# Editing an antibody Fv against an Aminiphilus DUF951 protein

The starting design is an antibody Fv, with a heavy chain (HC) and a light chain (LC), modelled on a DUF951 domain-containing protein from Aminiphilus. All structures and binding effects here are computed, and none is measured. Numbering runs sequentially along each chain shown.

Target: MSAKMGYYRNPIEPGTLLELKKKHPCGSRIWEVVRVGVLIRVRCRVCGRCLDMEPLALRSAVLGEAEK

Starting design: VH: EVQLVESGGGLIQPGGSLRLSCSASEFTFDDDRLTWVRQAPGKGLEWVSIIATEDLISYADSVKGRFSISRDDSRNTLYLQMNSLRAEDTAVYYCARDSVYSYDSDSFEAFDIWGQGTMVTVSS VL: QSALTQPPSASGSPGQSVTISCTGTRSDIGDDIYVSWYQQHPGKAPKLIISEDSIRPSGVPARFSGSKSGNRASLTVSGLQTEDEADYYCSSMIKGTSADVFGTGTKVTVL

Computed backbone of the complex, before any changes:
Amino acid sequence: MSAKMGYYRNPIEPGTLLELKKKHPCGSRIWEVVRVGVLIRVRCRVCGRCLDMEPLALRSAVLGEAEK
Amino acid sequence: EVQLVESGGGLIQPGGSLRLSCSASEFTFDDDRLTWVRQAPGKGLEWVSIIATEDLISYADSVKGRFSISRDDSRNTLYLQMNSLRAEDTAVYYCARDSVYSYDSDSFEAFDIWGQGTMVTVSS
Amino acid sequence: QSALTQPPSASGSPGQSVTISCTGTRSDIGDDIYVSWYQQHPGKAPKLIISEDSIRPSGVPARFSGSKSGNRASLTVSGLQTEDEADYYCSSMIKGTSADVFGTGTKVTVL
């Protein structure tokens, strides 16, 4: 892996909790994976809003897995 | 065309109960957040309650303990159970949807679909 | 429970611009909290006109624009038309919760 390519490599499946680099406007960085397809749907754990992201974009945005 | 339609409003005495329904047509709730907003005659909009999942529900302080929001996705219907009604609960009640956002869609983090409202009058 | 503060009224002649303010605490709109704006004609349901501070949904005329700086959001209606006479409400989430709040509302009159 090049030094430029820091991205999350673990399996992404429904129920996975991810801490993202950017906070949602509600103030949380913790998102739950809801659905995996062409886009990955994540739900903010605080406000419940959902966002569809491209898989690579999501993997690039992850700081790490969050504890359940 | 996509629609939300509220029903169940009416005249009720203080202390009574009503259940409001909000049915969606030509779309499914899916993972949307669903909201009740009310507007007393001649007054502004007041947020009442929201449900994202059964574990992610919030209420305005003015209705906590008296109102209960729920959703039945198989029937594409949102509910508001209103108990211990007071005169100050008199309002038009709207339901609204807060959809999933996507980069490539015309979707927004806001209430993008509203129903027409149903009138609740609480009077002796 | 708090509301976002808006002026109770604003007015302009056809073709002019009207700007409506929406002011909250730092926890309401001053910490990158998104603000949305709704238009409501008498007897009608509210309609979304601005989301995410400045984004116009399809079908909303370009004369509507939104901005935010600090704890203050603004809606500007340029090229004012008679059908723009309505009540306008801002809204934001309450930080750290799933709850929302509406502004006090502004009646726009076209002279």

The Fv sits over the target's arginine-rich strands and the loops beside them. HC D30 and D31 form salt bridges with target R35 and R41, and D31 also reaches R43. HC D98 and E109 pair with target R49, while HC Y101 makes backbone hydrogen bonds with target C50 and D52. The LC covers target H24, P25, C26 and C47. Each round is compared with the reference, the best design so far.

## Round 1

Against the target, HC A52M, HC L56W and LC K95E make for a worse predicted binder. In the reference, HC A52 in CDR-H2 rests on target G48, HC L56 grazes the same stretch, and LC K95 lies near the like-charged target K23. The variant has no reliable pose. Two larger side chains may crowd CDR-H2, but no edit is isolated.

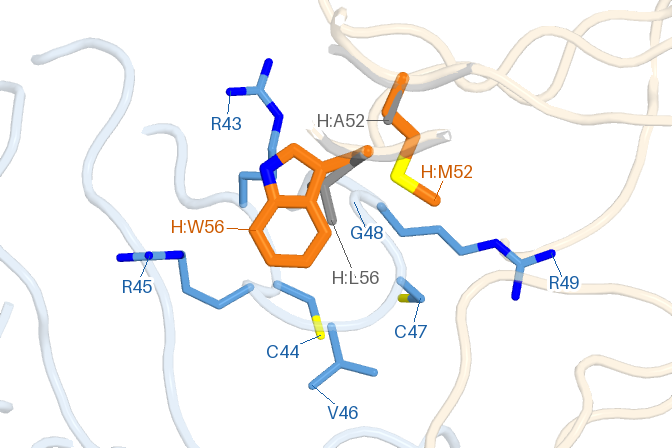
HC L56W and A52M, laid onto the earlier pose by target R43 to R49, with old side chains gray, new ones orange and target residues blue. Dashes in these pictures mark polar contacts in a single prediction; the description keeps to bonds found in a majority of the models.

## Round 2

Here HC L56E and LC G96N lower predicted binding. Again the complex cannot be placed with confidence. LC G96 in CDR-L3 makes a backbone hydrogen bond with target C26 in the reference, and asparagine might disturb that geometry. Glutamate may also suit target V46 and C47 poorly, despite the nearby arginines.

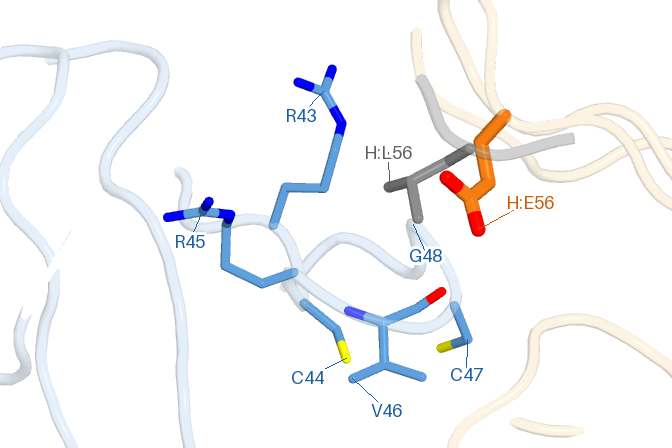
HC L56E beside target R43 to G48.

## Round 3

The binder with LC T97S is predicted to be comparable to the reference. Both side chains only brush target C26, V46 and C47, so threonine's methyl group seems to add little. The starting design remains the reference.

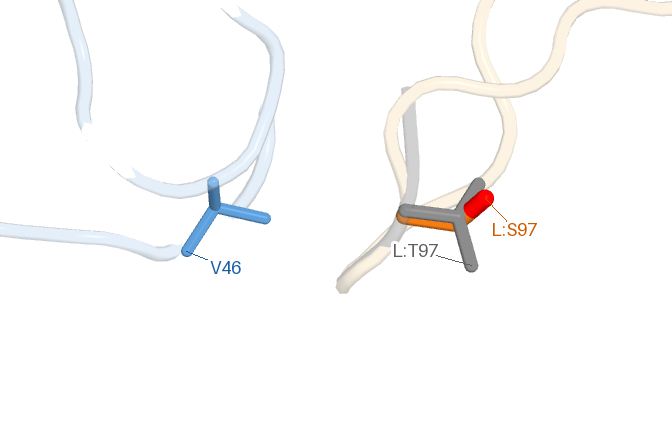
LC T97S beside target V46.

## Round 4

With HC A52G and LC D32E, predicted binding goes down. No dependable pose emerges. Glycine removes the methyl group that meets target G48 and may loosen CDR-H2, while glutamate lengthens a CDR-L1 side chain that only skims target P25. Either could be responsible.

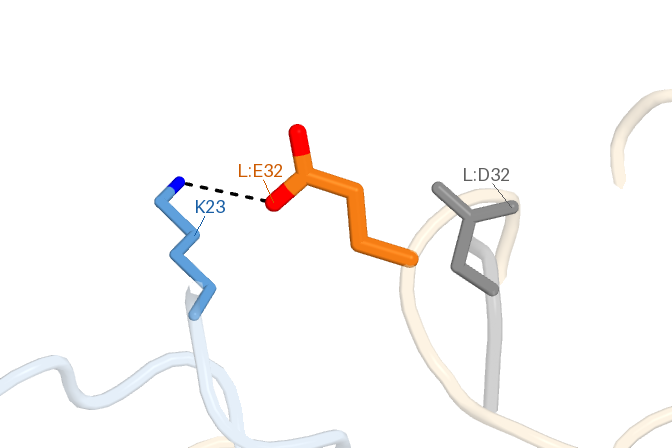
LC D32E near target K23.

## Round 5

HC R33Y and HC S102Q make for a far worse predicted binder. The variant's placement is uncertain. In the reference, HC R33 in CDR-H1 hydrogen-bonds to the backbone of target C47 and lies against G48 and R49, whereas HC S102 is peripheral. Losing the arginine is the likelier cause, even though its charge sits close to another positive one.

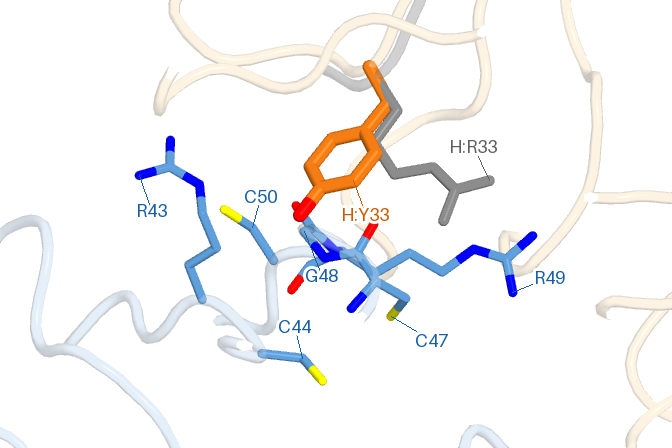
HC R33Y, laid onto the earlier pose, near target C47, G48 and R49.

## Round 6

Here HC D106G keeps computed binding about steady. Neither residue at this CDR-H3 position makes lasting contact with the target. HC D98 loses its packing against target R49, and HC E109 its salt bridge there, at no evident cost. The edit is not kept.

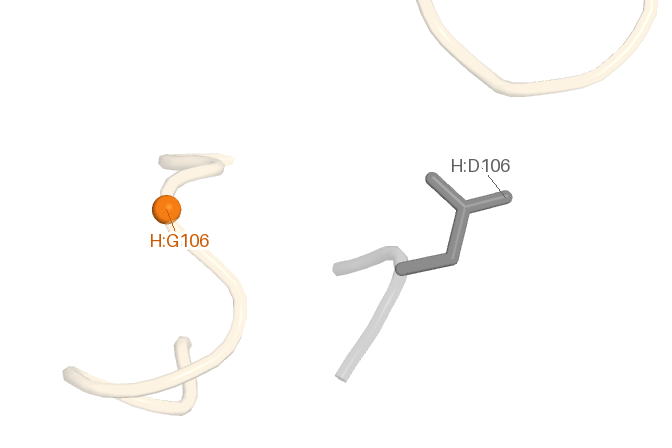
HC D106G, with the old binder laid onto the new pose and no target residue close enough to draw.

## Round 7

The binder with HC D31T and HC L56I is a stronger predicted hit than the reference. Threonine gives up the salt bridges with target R35, R41 and R43, but hydrogen-bonds to R41 and touches V34. Isoleucine settles against target R45, C47 and G48, where leucine made only glancing contact, so its branched shape may fit better. HC D30 loses its bridge to R41, and HC D98 and LC Y34 lose some packing. Both edits enter the reference, their shares unresolved.

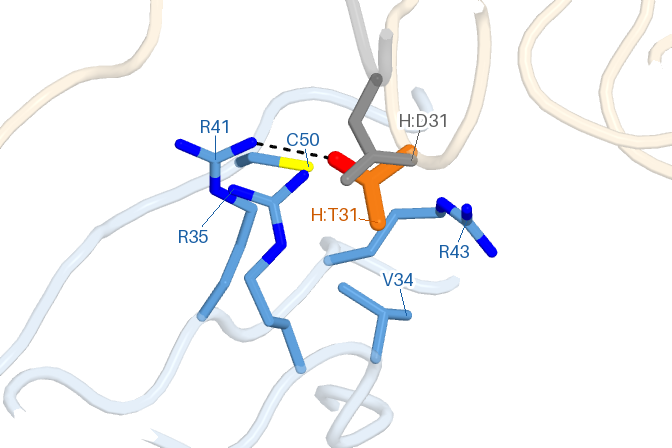
HC D31T near target V34, R35, R41 and R43.

## Round 8

With HC E109M, predicted binding stays put. The CDR-H3 glutamate's salt bridge with target R49 gives way to methionine packing against H24, P25 and R49, and LC I33 and Y34 gain contact with target C26 and P25 respectively. Nonpolar contact apparently offsets the lost charge pair. The reference is unchanged.

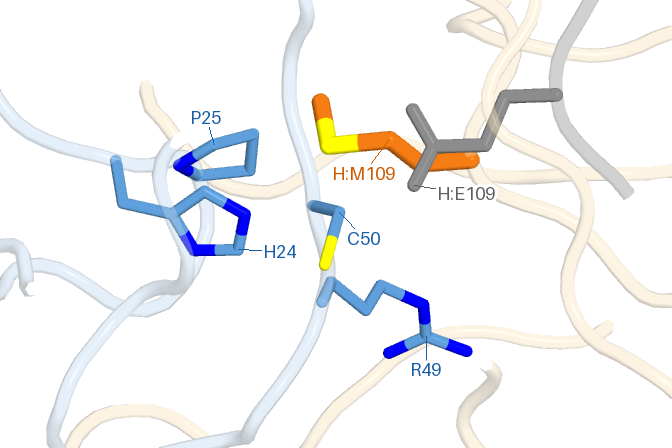
HC E109M beside target H24, P25 and R49.

## Round 9

Against the target, HC T31D, HC E109M and LC M93Q make for a better predicted binder. The restored aspartate bridges target R41 and R43, and HC D30 regains R41. HC M109 trades the R49 salt bridge for contact with target P25. LC Q93 in CDR-L3 hydrogen-bonds to R49, which methionine only leaned on, and touches target C26 and C47. LC D100 loses a bridge to R49.

Since E109M alone is neutral, the gain probably involves one or both of the other edits. All three are carried forward.

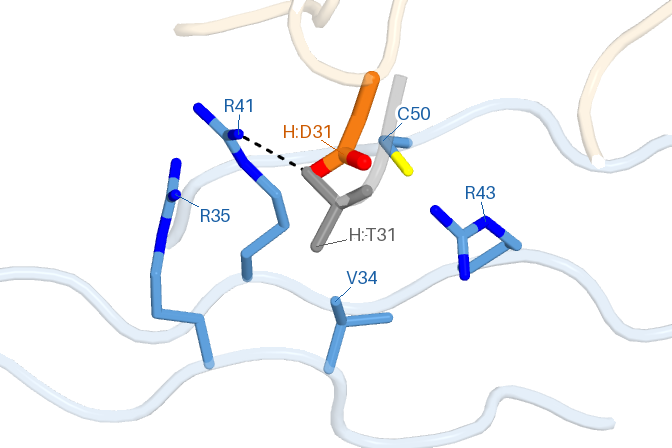
HC T31D near target R41, R43 and C50.

## Round 10

Here HC D98P and HC Y101P, both in CDR-H3, lower predicted binding. HC P98 cannot form the salt bridge with target R49. HC P101 keeps the backbone bond to target D52 and contact with L51 but loses the bond to C50, as expected of a residue with no amide hydrogen. HC D30 also lets go of target R41. The prolines are dropped.

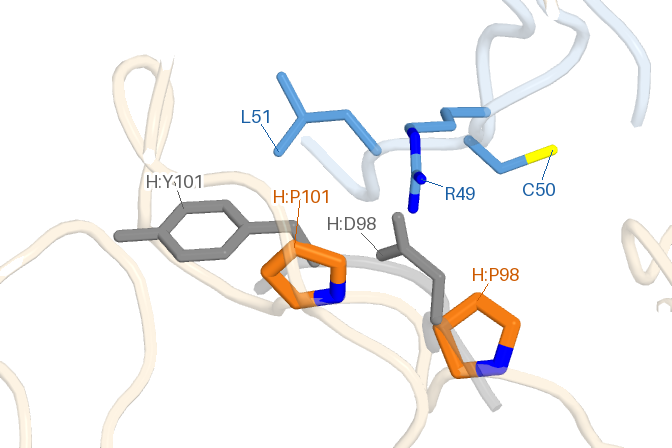
HC Y101P and D98P beside target R49, C50 and L51.

## Round 11

The binder with LC D100Y is predicted to be stronger than the reference. The CDR-L3 aspartate has no persistent target contact in the reference, whereas tyrosine hydrogen-bonds to target R49, plausibly helped by its longer reach. HC R33 also gains packing against target C47. This lone edit earns the credit and is kept.

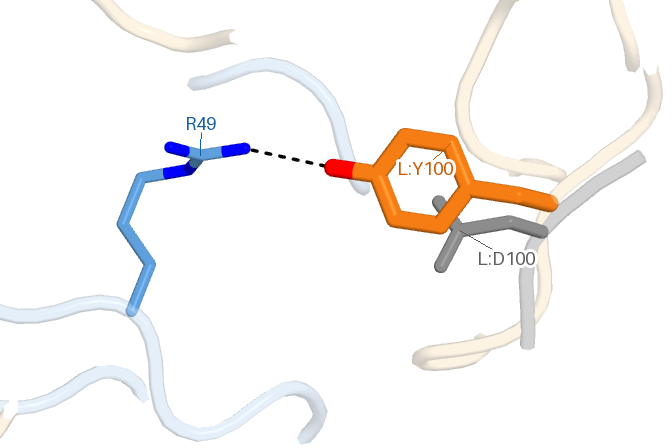
LC D100Y beside target R49.

## Round 12

With LC G30R and LC Y34Q in CDR-L1, predicted binding goes up. LC position 30 makes no lasting target contact before or after, and LC Q34 lies against target P25 just as tyrosine does. The contacts do not explain the gain. Both edits join the reference.

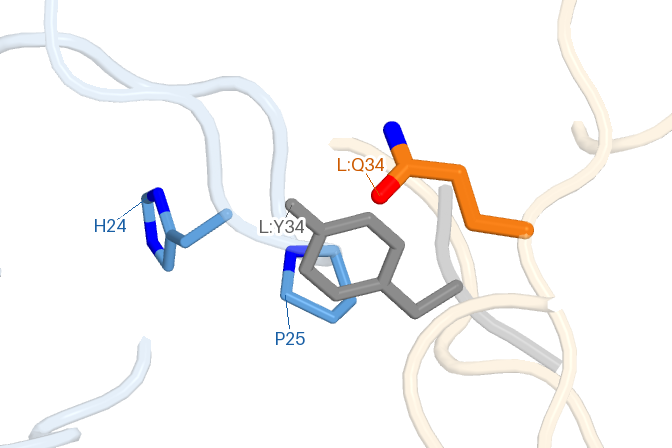
LC Y34Q beside target H24 and P25.

## Round 13

HC D98T and LC K95H make for a far worse predicted binder. Threonine loses the salt bridge with target R49. LC K95 by now hydrogen-bonds to the backbone of target P25, and the shorter histidine only brushes that loop. Packing of HC R33 on target C47 and HC M109 on H24 also disappears. Two polar anchors go together, so their costs cannot be separated.

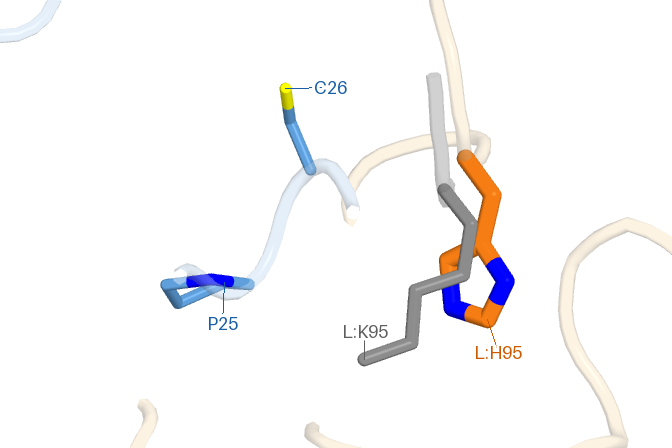
LC K95H beside target P25 and C26.

## Round 14

Here HC V100Y, LC Q34Y and LC T97S sharply lower predicted binding. HC V100 nestles among target R41, C50, L51 and D52, and tyrosine loses L51. Contacts at the two LC positions are unchanged, but HC R33, HC M109 and LC Q93 each lose some packing. T97S was neutral earlier, which points to the bulky HC Y100, the reversal at LC 34, or both. None is kept.

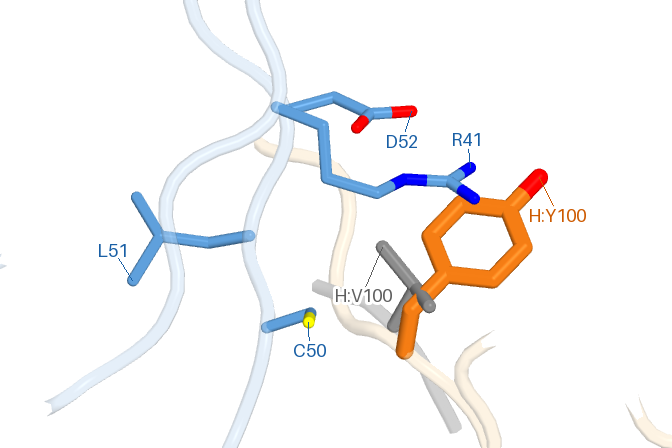
HC V100Y among target R41, C50, L51 and D52.

## Round 15

The binder with HC D31L and LC K95Q is a far weaker predicted hit than the reference. Leucine still touches target R41 and C50 but loses the salt bridges with R41 and R43, and unlike the threonine of round 7 offers no hydrogen bond instead. Glutamine loses lysine's bond to the target P25 backbone. Either loss could matter, and the reference stands.

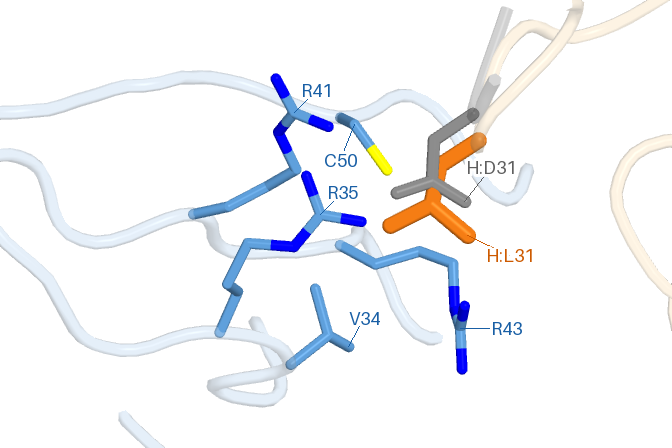
HC D31L near target R41, R43 and C50.

## The final design

The best design comes from round 12 and carries HC L56I and E109M with LC G30R, Y34Q, M93Q and D100Y. It is predicted to bind far better than the start, with a confidently modelled interface.

Final design: VH: EVQLVESGGGLIQPGGSLRLSCSASEFTFDDDRLTWVRQAPGKGLEWVSIIATEDIISYADSVKGRFSISRDDSRNTLYLQMNSLRAEDTAVYYCARDSVYSYDSDSFMAFDIWGQGTMVTVSS VL: QSALTQPPSASGSPGQSVTISCTGTRSDIRDDIQVSWYQQHPGKAPKLIISEDSIRPSGVPARFSGSKSGNRASLTVSGLQTEDEADYYCSSQIKGTSAYVFGTGTKVTVL

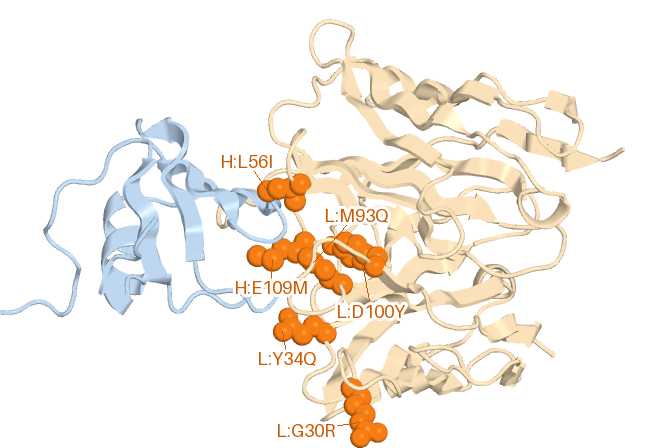
The whole final complex, with the target pale blue, the binder pale orange and side chains that differ from the start as orange spheres.

## What this target wants

The predictions favor polar partners for the target's arginines. HC D30 and D31 serve R41, with D31 also reaching R43, though threonine at HC 31 appears workable. Target R49 takes a salt bridge from HC D98 and hydrogen bonds from LC Q93 and Y100, the tyrosine being the only gain traced to a single edit. More acid is not always needed, since methionine does as well as glutamate at HC 109.

They also favor hydrogen bonds to the target's backbone: HC R33 to C47, HC Y101 to C50 and D52, LC K95 to P25 and LC G96 to C26. Compact nonpolar residues, HC A52, I56 and V100, fill in around target C47, G48 and L51. LC R30 and Q34 are favored as a pair, for unclear reasons.

Changes to avoid, all inferred from combined edits, are bulk at HC 52, 56 or 100, glycine at HC 52, an acid at HC 56, leucine at HC 31, proline at HC 98 or 101, and replacing HC R33, HC D98, LC K95 or LC G96.